How can one small protein satisfy a surface that mixes greasy side chains, charges of both signs and stretches of backbone in need of hydrogen bonds? That is the problem posed to an 85-residue minibinder by this site on a fumarylacetoacetate hydrolase family protein from Pseudomonadota. Every structure and change in binding here comes from computation, with nothing measured.

Target: MSDRFYAPTSDIPMADESWGIDFEGEIAVITDDVPMGIRTEEVHGHIKLLMLVNDVSLRQLIPSELAKGFGFFQSKPSTTFSPVAVTPDELGEHWHDYKVHHRLQVTLNDELFGQPHAGTDMTFNFAELIQHAAKSRALSAGSIIGSGTVSNRDRSQGSCCIAERRMLETLEYGEPRTPFMAFGDTVRIDMTDDQGQSIFGAIEQTVTHYTHEYNAEDLNHHDPHR

Starting binder: MDFAYVFASRDEDGRIIADVLLFDDDDDDDDFDLDGEAETVEVDLDDDDDEDLSVDEFYDRSSEIFLERFGVKNYELANGFRFRR

Modelled complex:
Amino acid sequence: MSDRFYAPTSDIPMADESWGIDFEGEIAVITDDVPMGIRTEEVHGHIKLLMLVNDVSLRQLIPSELAKGFGFFQSKPSTTFSPVAVTPDELGEHWHDYKVHHRLQVTLNDELFGQPHAGTDMTFNFAELIQHAAKSRALSAGSIIGSGTVSNRDRSQGSCCIAERRMLETLEYGEPRTPFMAFGDTVRIDMTDDQGQSIFGAIEQTVTHYTHEYNAEDLNHHDPHR
Amino acid sequence: MDFAYVFASRDEDGRIIADVLLFDDDDDDDDFDLDGEAETVEVDLDDDDDEDLSVDEFYDRSSEIFLERFGVKNYELANGFRFRR
């Protein structure tokens, strides 16, 4: 997991479009102090806040990192959180069974990309995930547990990452059709309540071309004949 | 097949079903090509109707299935959880 966090409207600086630039629309919870070995029935009250997440992923870099037994580092360059975190009580009846029961809406270049329901098909709820995370250690207050990319089995709901859309396209058409992000592409991740108001505030980010400029002054002071 | 992207979810019966994108990328080429030939398959990762899997058991079982059925040791569970202290 990357240790670089961006503001929700920050650009995503990127050196190379060929790295398979992808977003991952997710839900995260923030915990208080969680004891080692906590059981799911004891999790009540330990989930303090929820947020939306964009877990930027470089799909071309992931296979080699995993093959080396190295945890995610280069392939997960940044994590962005929504501008607002809310309590479970603020979600009301849309928070139950340790899941968020709203649609996560992802827009790519101002067109709807997906709106899967975050609770419907979640494999493990947040109580199960917290129990897992605390198996061999306590969690300190402020620990963040992310759901992973929100996904539905109903393919008509779309996707919260390009890799999943590409998989679905391969199933339907025999080949992927949606390219990964390019410089200038903008992703928006939001969740609205029943009145259409943003619950968390939106994440809205644009991929920008980053080039590290070699310092010409340092080069000119470098004396090759020394 | 040297790598897979995996998207897991629960169906109406609570079974964990995965859609798996399998890449055929073992032919003397160190460069992984996301636009290369790939196959899609649906896998039932929860083959015991009467027993709930823990998260640990799920990951262990998934790794066994992907290795035994597809010969894949390395895969990304794209909707897998993430932890940060």

Each mutant is built on the running best and compared with it. Mutated residues belong to the binder, and the partners they touch belong to the target.

Q: D11 grazes R153, while loop residue L34 rests on R59, Q60 and F180 and hydrogen-bonds through its backbone to R166. True or false: a D11→L, L34→F mutant is predicted to outperform the starting binder.

A: False, it is predicted to underperform and is dropped. L11 only brushes T123. F34 keeps R59 and F180 and reaches A163, but loses Q60 and the R166 bond. The ring may fit this loop poorly, though removing an acid near an arginine could also matter.

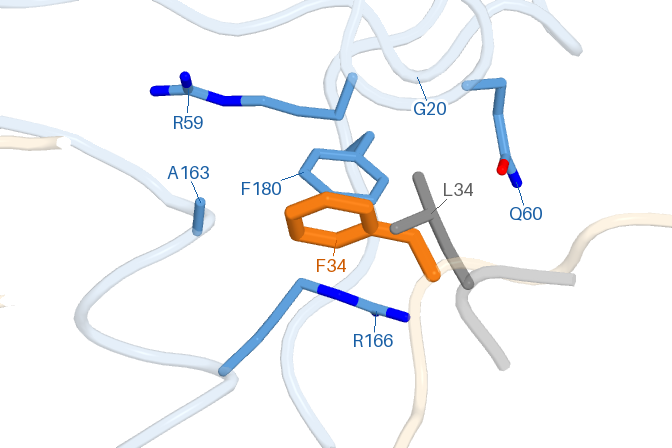
L34→F near target R59, Q60, R166 and F180, with the old side chain gray, the new one orange and target residues blue. Dashes in these pictures mark polar contacts in a single prediction; the discussion ignores those that don't recur across predictions.

Q: S9, in the first strand, lies against D121 and R153, and A78 bonds to T149 through its backbone. Would the binder do better or worse after S9→H and A78→N?

A: Better, by prediction, so this becomes the running best. H9 keeps both partners, extends to S151 and N152, and hydrogen-bonds to S151. N78 adds hydrogen bonds to R59 and T149. Larger polar side chains seem to suit these polar surroundings, but neither mutation can claim the credit alone.

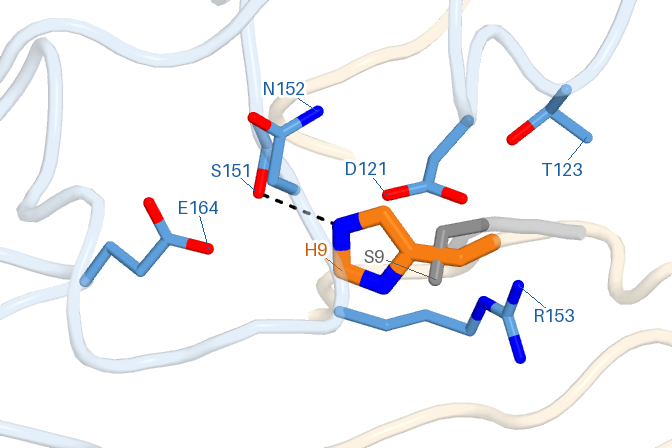
S9→H beside target D121, S151, N152 and R153.

Q: F3 covers I62, P63 and L66, while D19 forms a salt bridge with R155 and touches M167 and L171. Say we engineer F3→W and D19→W. Gain, loss or no real change?

A: A predicted loss, so neither is kept. W3 reaches no new partners. W19 lies against R153, R155, M167 and L168 but cannot form the salt bridge. Extra bulk may be poor compensation for that charge pair.

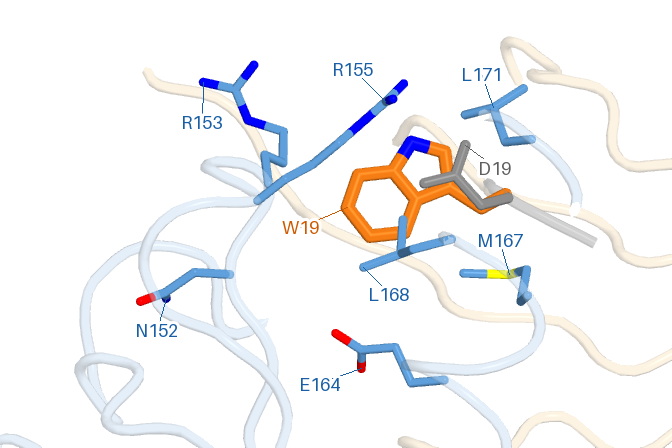
D19→W among target R153, R155, M167 and L168.

Q: Y5 hydrogen-bonds to the backbone of R59 and leans on R59 and I62. E76 pairs with R59 and K76, touches I62 and F72, and sits near the like-charged E24. True or false: Y5→E with E76→D boosts predicted affinity.

A: False, predicted affinity stays level and the running best stands. E5 makes a salt bridge with R59. The shorter D76 keeps R59 and F72, remains near E24, and loses K76 and I62. The new charge pair may offset what is given up.

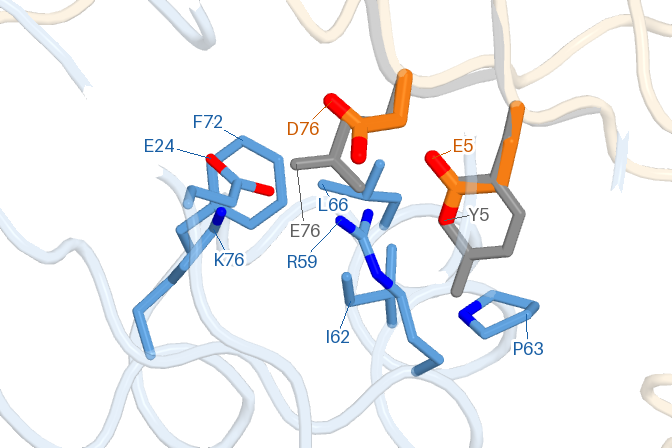
Y5→E and E76→D around target E24, R59, I62, F72 and K76.

Q: Loop residue G36 skims T170, and N79 has only faint contact with T123 and the loop around T149. Do G36→F and N79→G make the association less stable?

A: No, computed stability is about the same, and the mutant is set aside. F36 settles on P176 and the backbone of G79 bonds to K76. Meanwhile the binder's 32–34 loop loosens from Q60, perhaps cancelling any benefit.

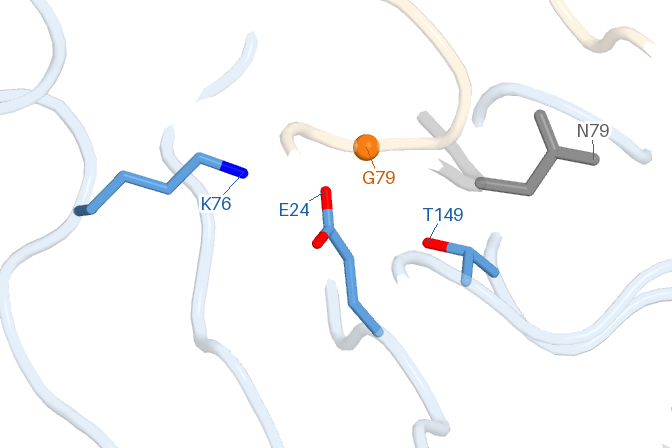
N79→G near target E24, K76 and T149, with the old binder laid onto the new pose.

Q: In the last strand, G80 pairs backbones with G148. R84 does so with I144, forms salt bridges with E26 and D55, hydrogen-bonds to T79 and touches M1. What would you anticipate from G80→V and R84→H?

A: A predicted improvement, and both join the running best. V80 meets F124 and now pairs backbones with S147. H84 keeps the I144 pairing, hydrogen-bonds to E26 and rests against D55, without the salt bridges. Valine favors strands and adds hydrophobic contact, a plausible explanation, though the two mutations are not separated.

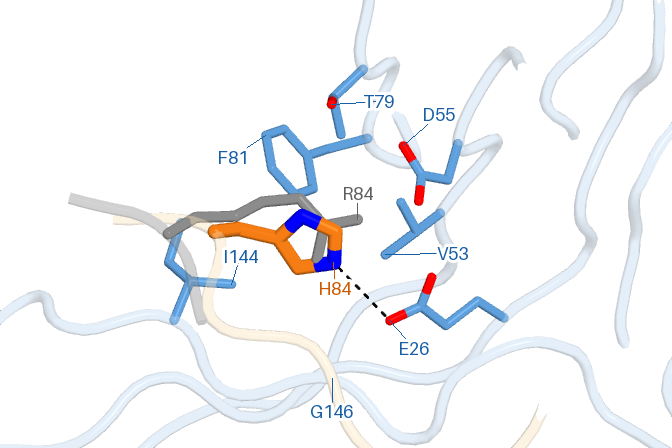
R84→H beside target E26, D55, T79 and I144.

Q: I17 hardly reaches R153, and F58, on the binder's helix, sits against F124. True or false: an I17→Q, F58→N mutant is expected to outperform the running best.

A: False, it is expected to underperform and is discarded. Q17 finds no lasting partner. N58 still touches F124, but a small polar amide is probably a poor substitute for an aromatic ring there. The change at 17 may contribute too.

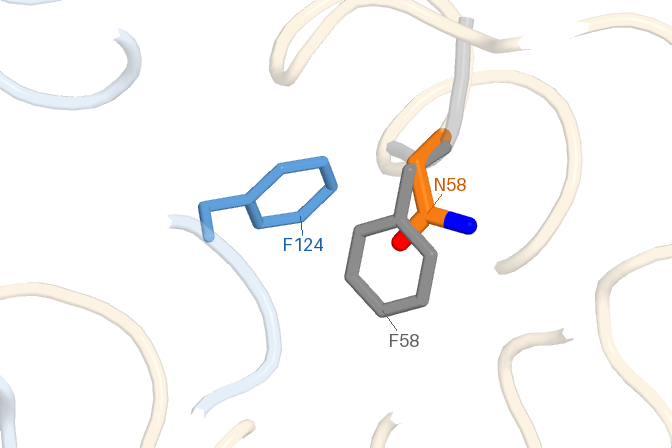
F58→N next to target F124.

Q: D30 is in a loop that brushes Q60, and F58 again lies on F124. Is binding better or worse after D30→I and F58→Q?

A: Worse, the prediction says, so the running best is unchanged. I30 remains just as peripheral, and Q58 still reaches F124. Mutants with either amide at 58 decline, which suggests that touching F124 is not enough and the side chain should be hydrophobic.

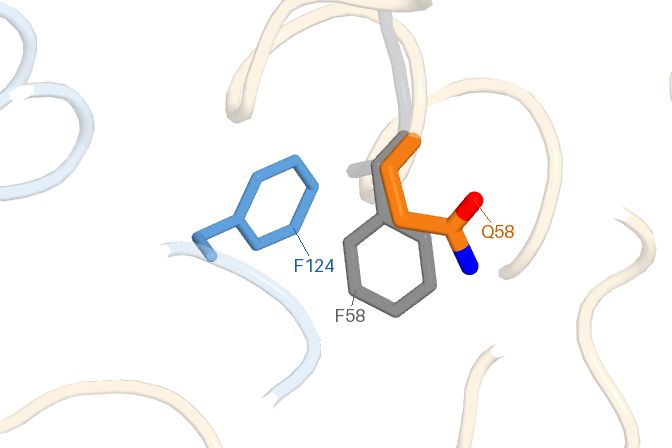
F58→Q next to target F124.

Q: T40 has no persistent partner, and F83 rests on I145. Suppose we make T40→I and F83→E. Gain, loss or no real change?

A: No real change is predicted, and neither is carried forward. I40 reaches L171, while E83 stays against I145 and forms a salt bridge with R137. The binder's R85 loses its backbone pairing with I144, which may balance these additions.

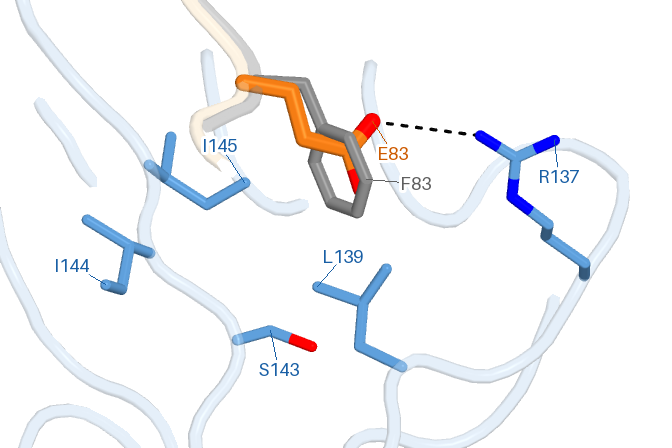
F83→E near target R137, I144 and I145.

Q: F58 contacts F124, and the binder's F81 nestles among L129, H132, A133 and I145. True or false: F58→G with F81→M raises computed affinity.

A: False, computed affinity falls sharply and the mutant is dropped. G58 loses hold of the target, and M81 keeps only L129 and H132. The binder's last strand also loses backbone pairing with S147 and I144. Removing both rings probably hollows out the hydrophobic contact that steadies this strand, and glycine may weaken the helix.

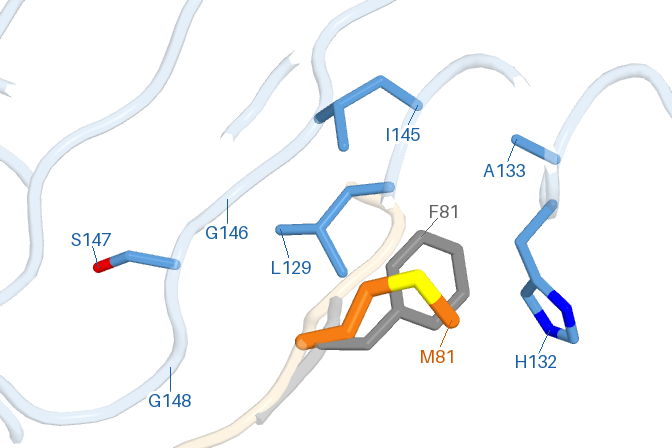
F81→M among target L129, H132, A133 and I145.

Q: D30 grazes Q60, and E37 grazes T170. Do D30→F and E37→P destabilize the complex?

A: No, predicted stability is similar, and the running best stays. F30 finds S64 and K68, while P37 remains barely in touch with T170. Both positions look marginal. That a hydrophobic residue is tolerated at 30 also points toward F58→Q as the cause of the earlier decline with D30→I.

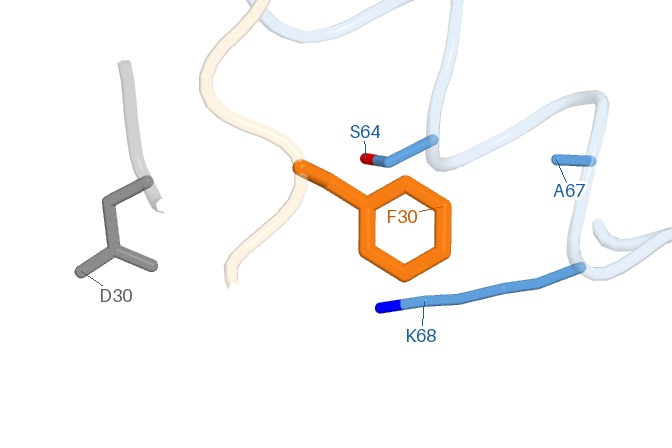
D30→F near target S64, A67 and K68, with the old binder laid onto the new pose.

Q: N78 now hydrogen-bonds to E24 and holds T149 through its backbone, while N79 lies on T149 and S151. What would you expect of N78→G and N79→S?

A: Essentially no change in predicted binding, so both asparagines remain. G78 loses E24 but keeps the backbone bonds, and S79 only skims the target. The backbone seems to do the work here, hinting that H9 matters more than N78 in the mutant that introduces them.

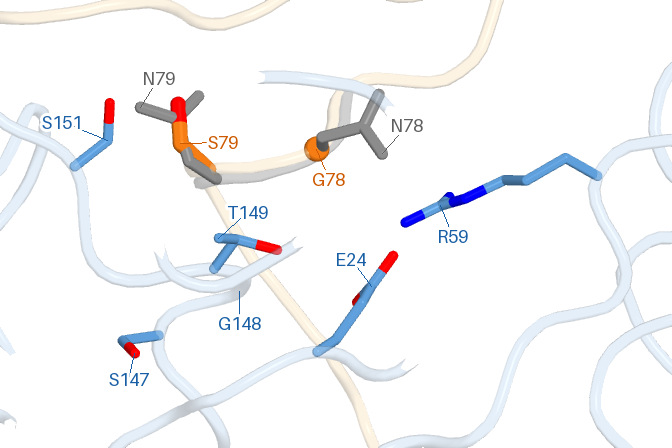
N78→G and N79→S near target E24, T149 and S151.

Q: Y5 contacts R59 and I62, with a hydrogen bond to the R59 backbone. F32 rests on Q60 and P63 and bonds to Q60 through its own backbone. True or false: a Y5→H, F32→L mutant should beat the running best.

A: False, the two are predicted to tie, and the mutant is not adopted. H5 merely brushes R59 and A163, while L32 retains P63 and the backbone bond. Neither original ring appears essential, consistent with the tie involving Y5→E.

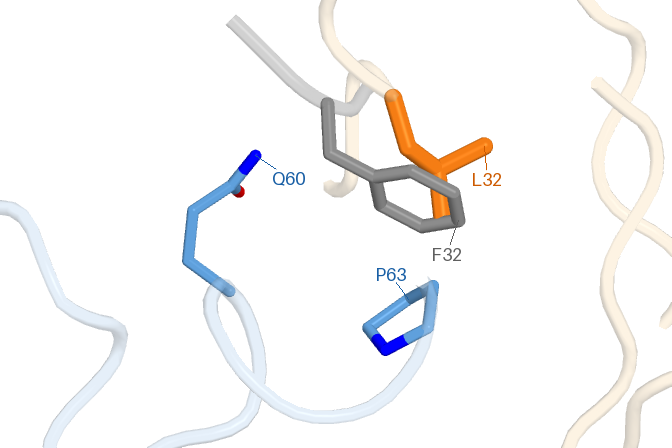
F32→L beside target Q60 and P63.

Q: The binder's Y59 leans on H132, and its F81 contacts L129, H132, A133 and I145. Better or worse after Y59→N and F81→Y?

A: Neither, modelled binding is similar and the running best holds. N59 scarcely reaches H132. Y81 keeps L129 and pairs backbones with S147, while the binder's F83 takes up H132 and A133. That shift may cover for the lost contacts.

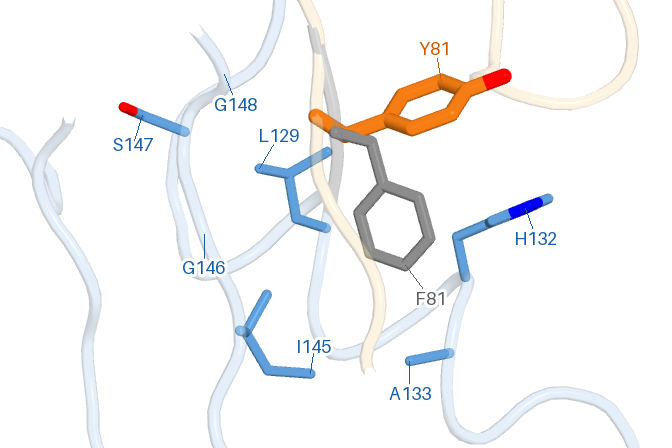
F81→Y among target L129, H132, A133 and S147.

Q: L21 touches M167, and F83 touches I145. Say we introduce L21→I and F83→L. Gain, loss or no real change?

A: No real change in the prediction, and neither is kept. I21 preserves the M167 contact, whereas L83 only brushes I144 and I145. With glutamate also tolerated, position 83 seems not to need its ring.

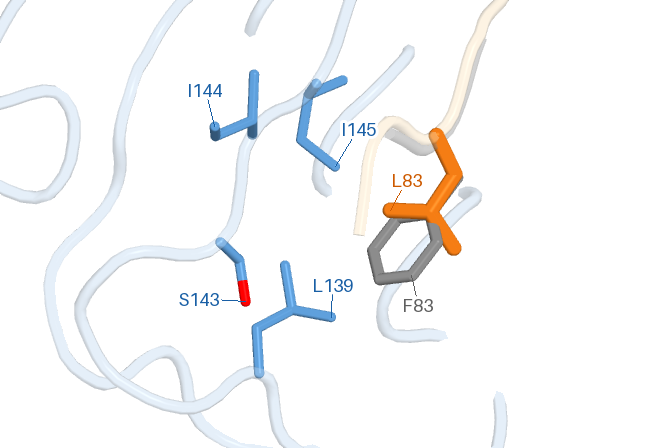
F83→L near target I144 and I145.

The best design overall carries S9→H, A78→N, G80→V and R84→H. It is predicted to bind better than the starting binder, with a confidently modelled interface.

Final binder: MDFAYVFAHRDEDGRIIADVLLFDDDDDDDDFDLDGEAETVEVDLDDDDDEDLSVDEFYDRSSEIFLERFGVKNYELNNVFRFHR

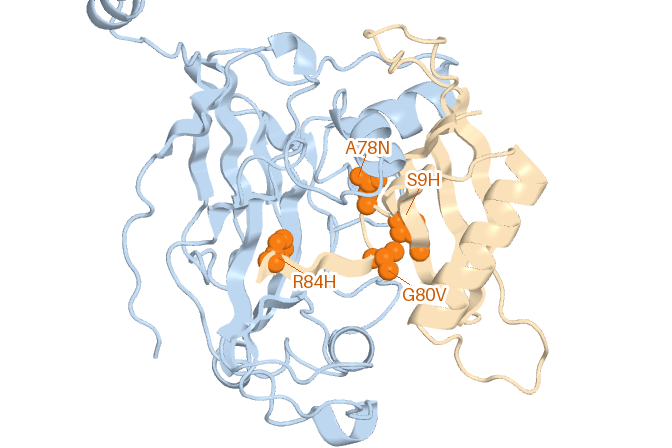
The final complex, with the target pale blue, the binder pale orange and side chains that differ from the start as orange spheres.

So what does this target want? The predictions favor backbone pairing between binder residues 78–85 and the target's I144–T149 stretch, backed by hydrophobic side chains. Binder F58 and V80 meet the target's F124, and an aromatic residue at 81, phenylalanine or tyrosine, lies on its L129. The binder's first strand supplies F3 for the target's I62, P63 and L66, and F7 for its A163 and M167. Histidines at binder positions 9 and 84 appear to suit the polar patches around target S151 and E26. Because mutations come in pairs, all these individual roles are inferences.

Binder positions 5, 30, 32, 78, 79 and 83 look tolerant of the substitutions tried, and new contacts there bring no predicted gain by themselves. The predictions argue against an amide at 58, and most strongly against removing the rings at 58 and 81 together. They also disfavor the mutants that swap the aspartate at 11 or 19 for a hydrophobic residue while enlarging 34 or 3.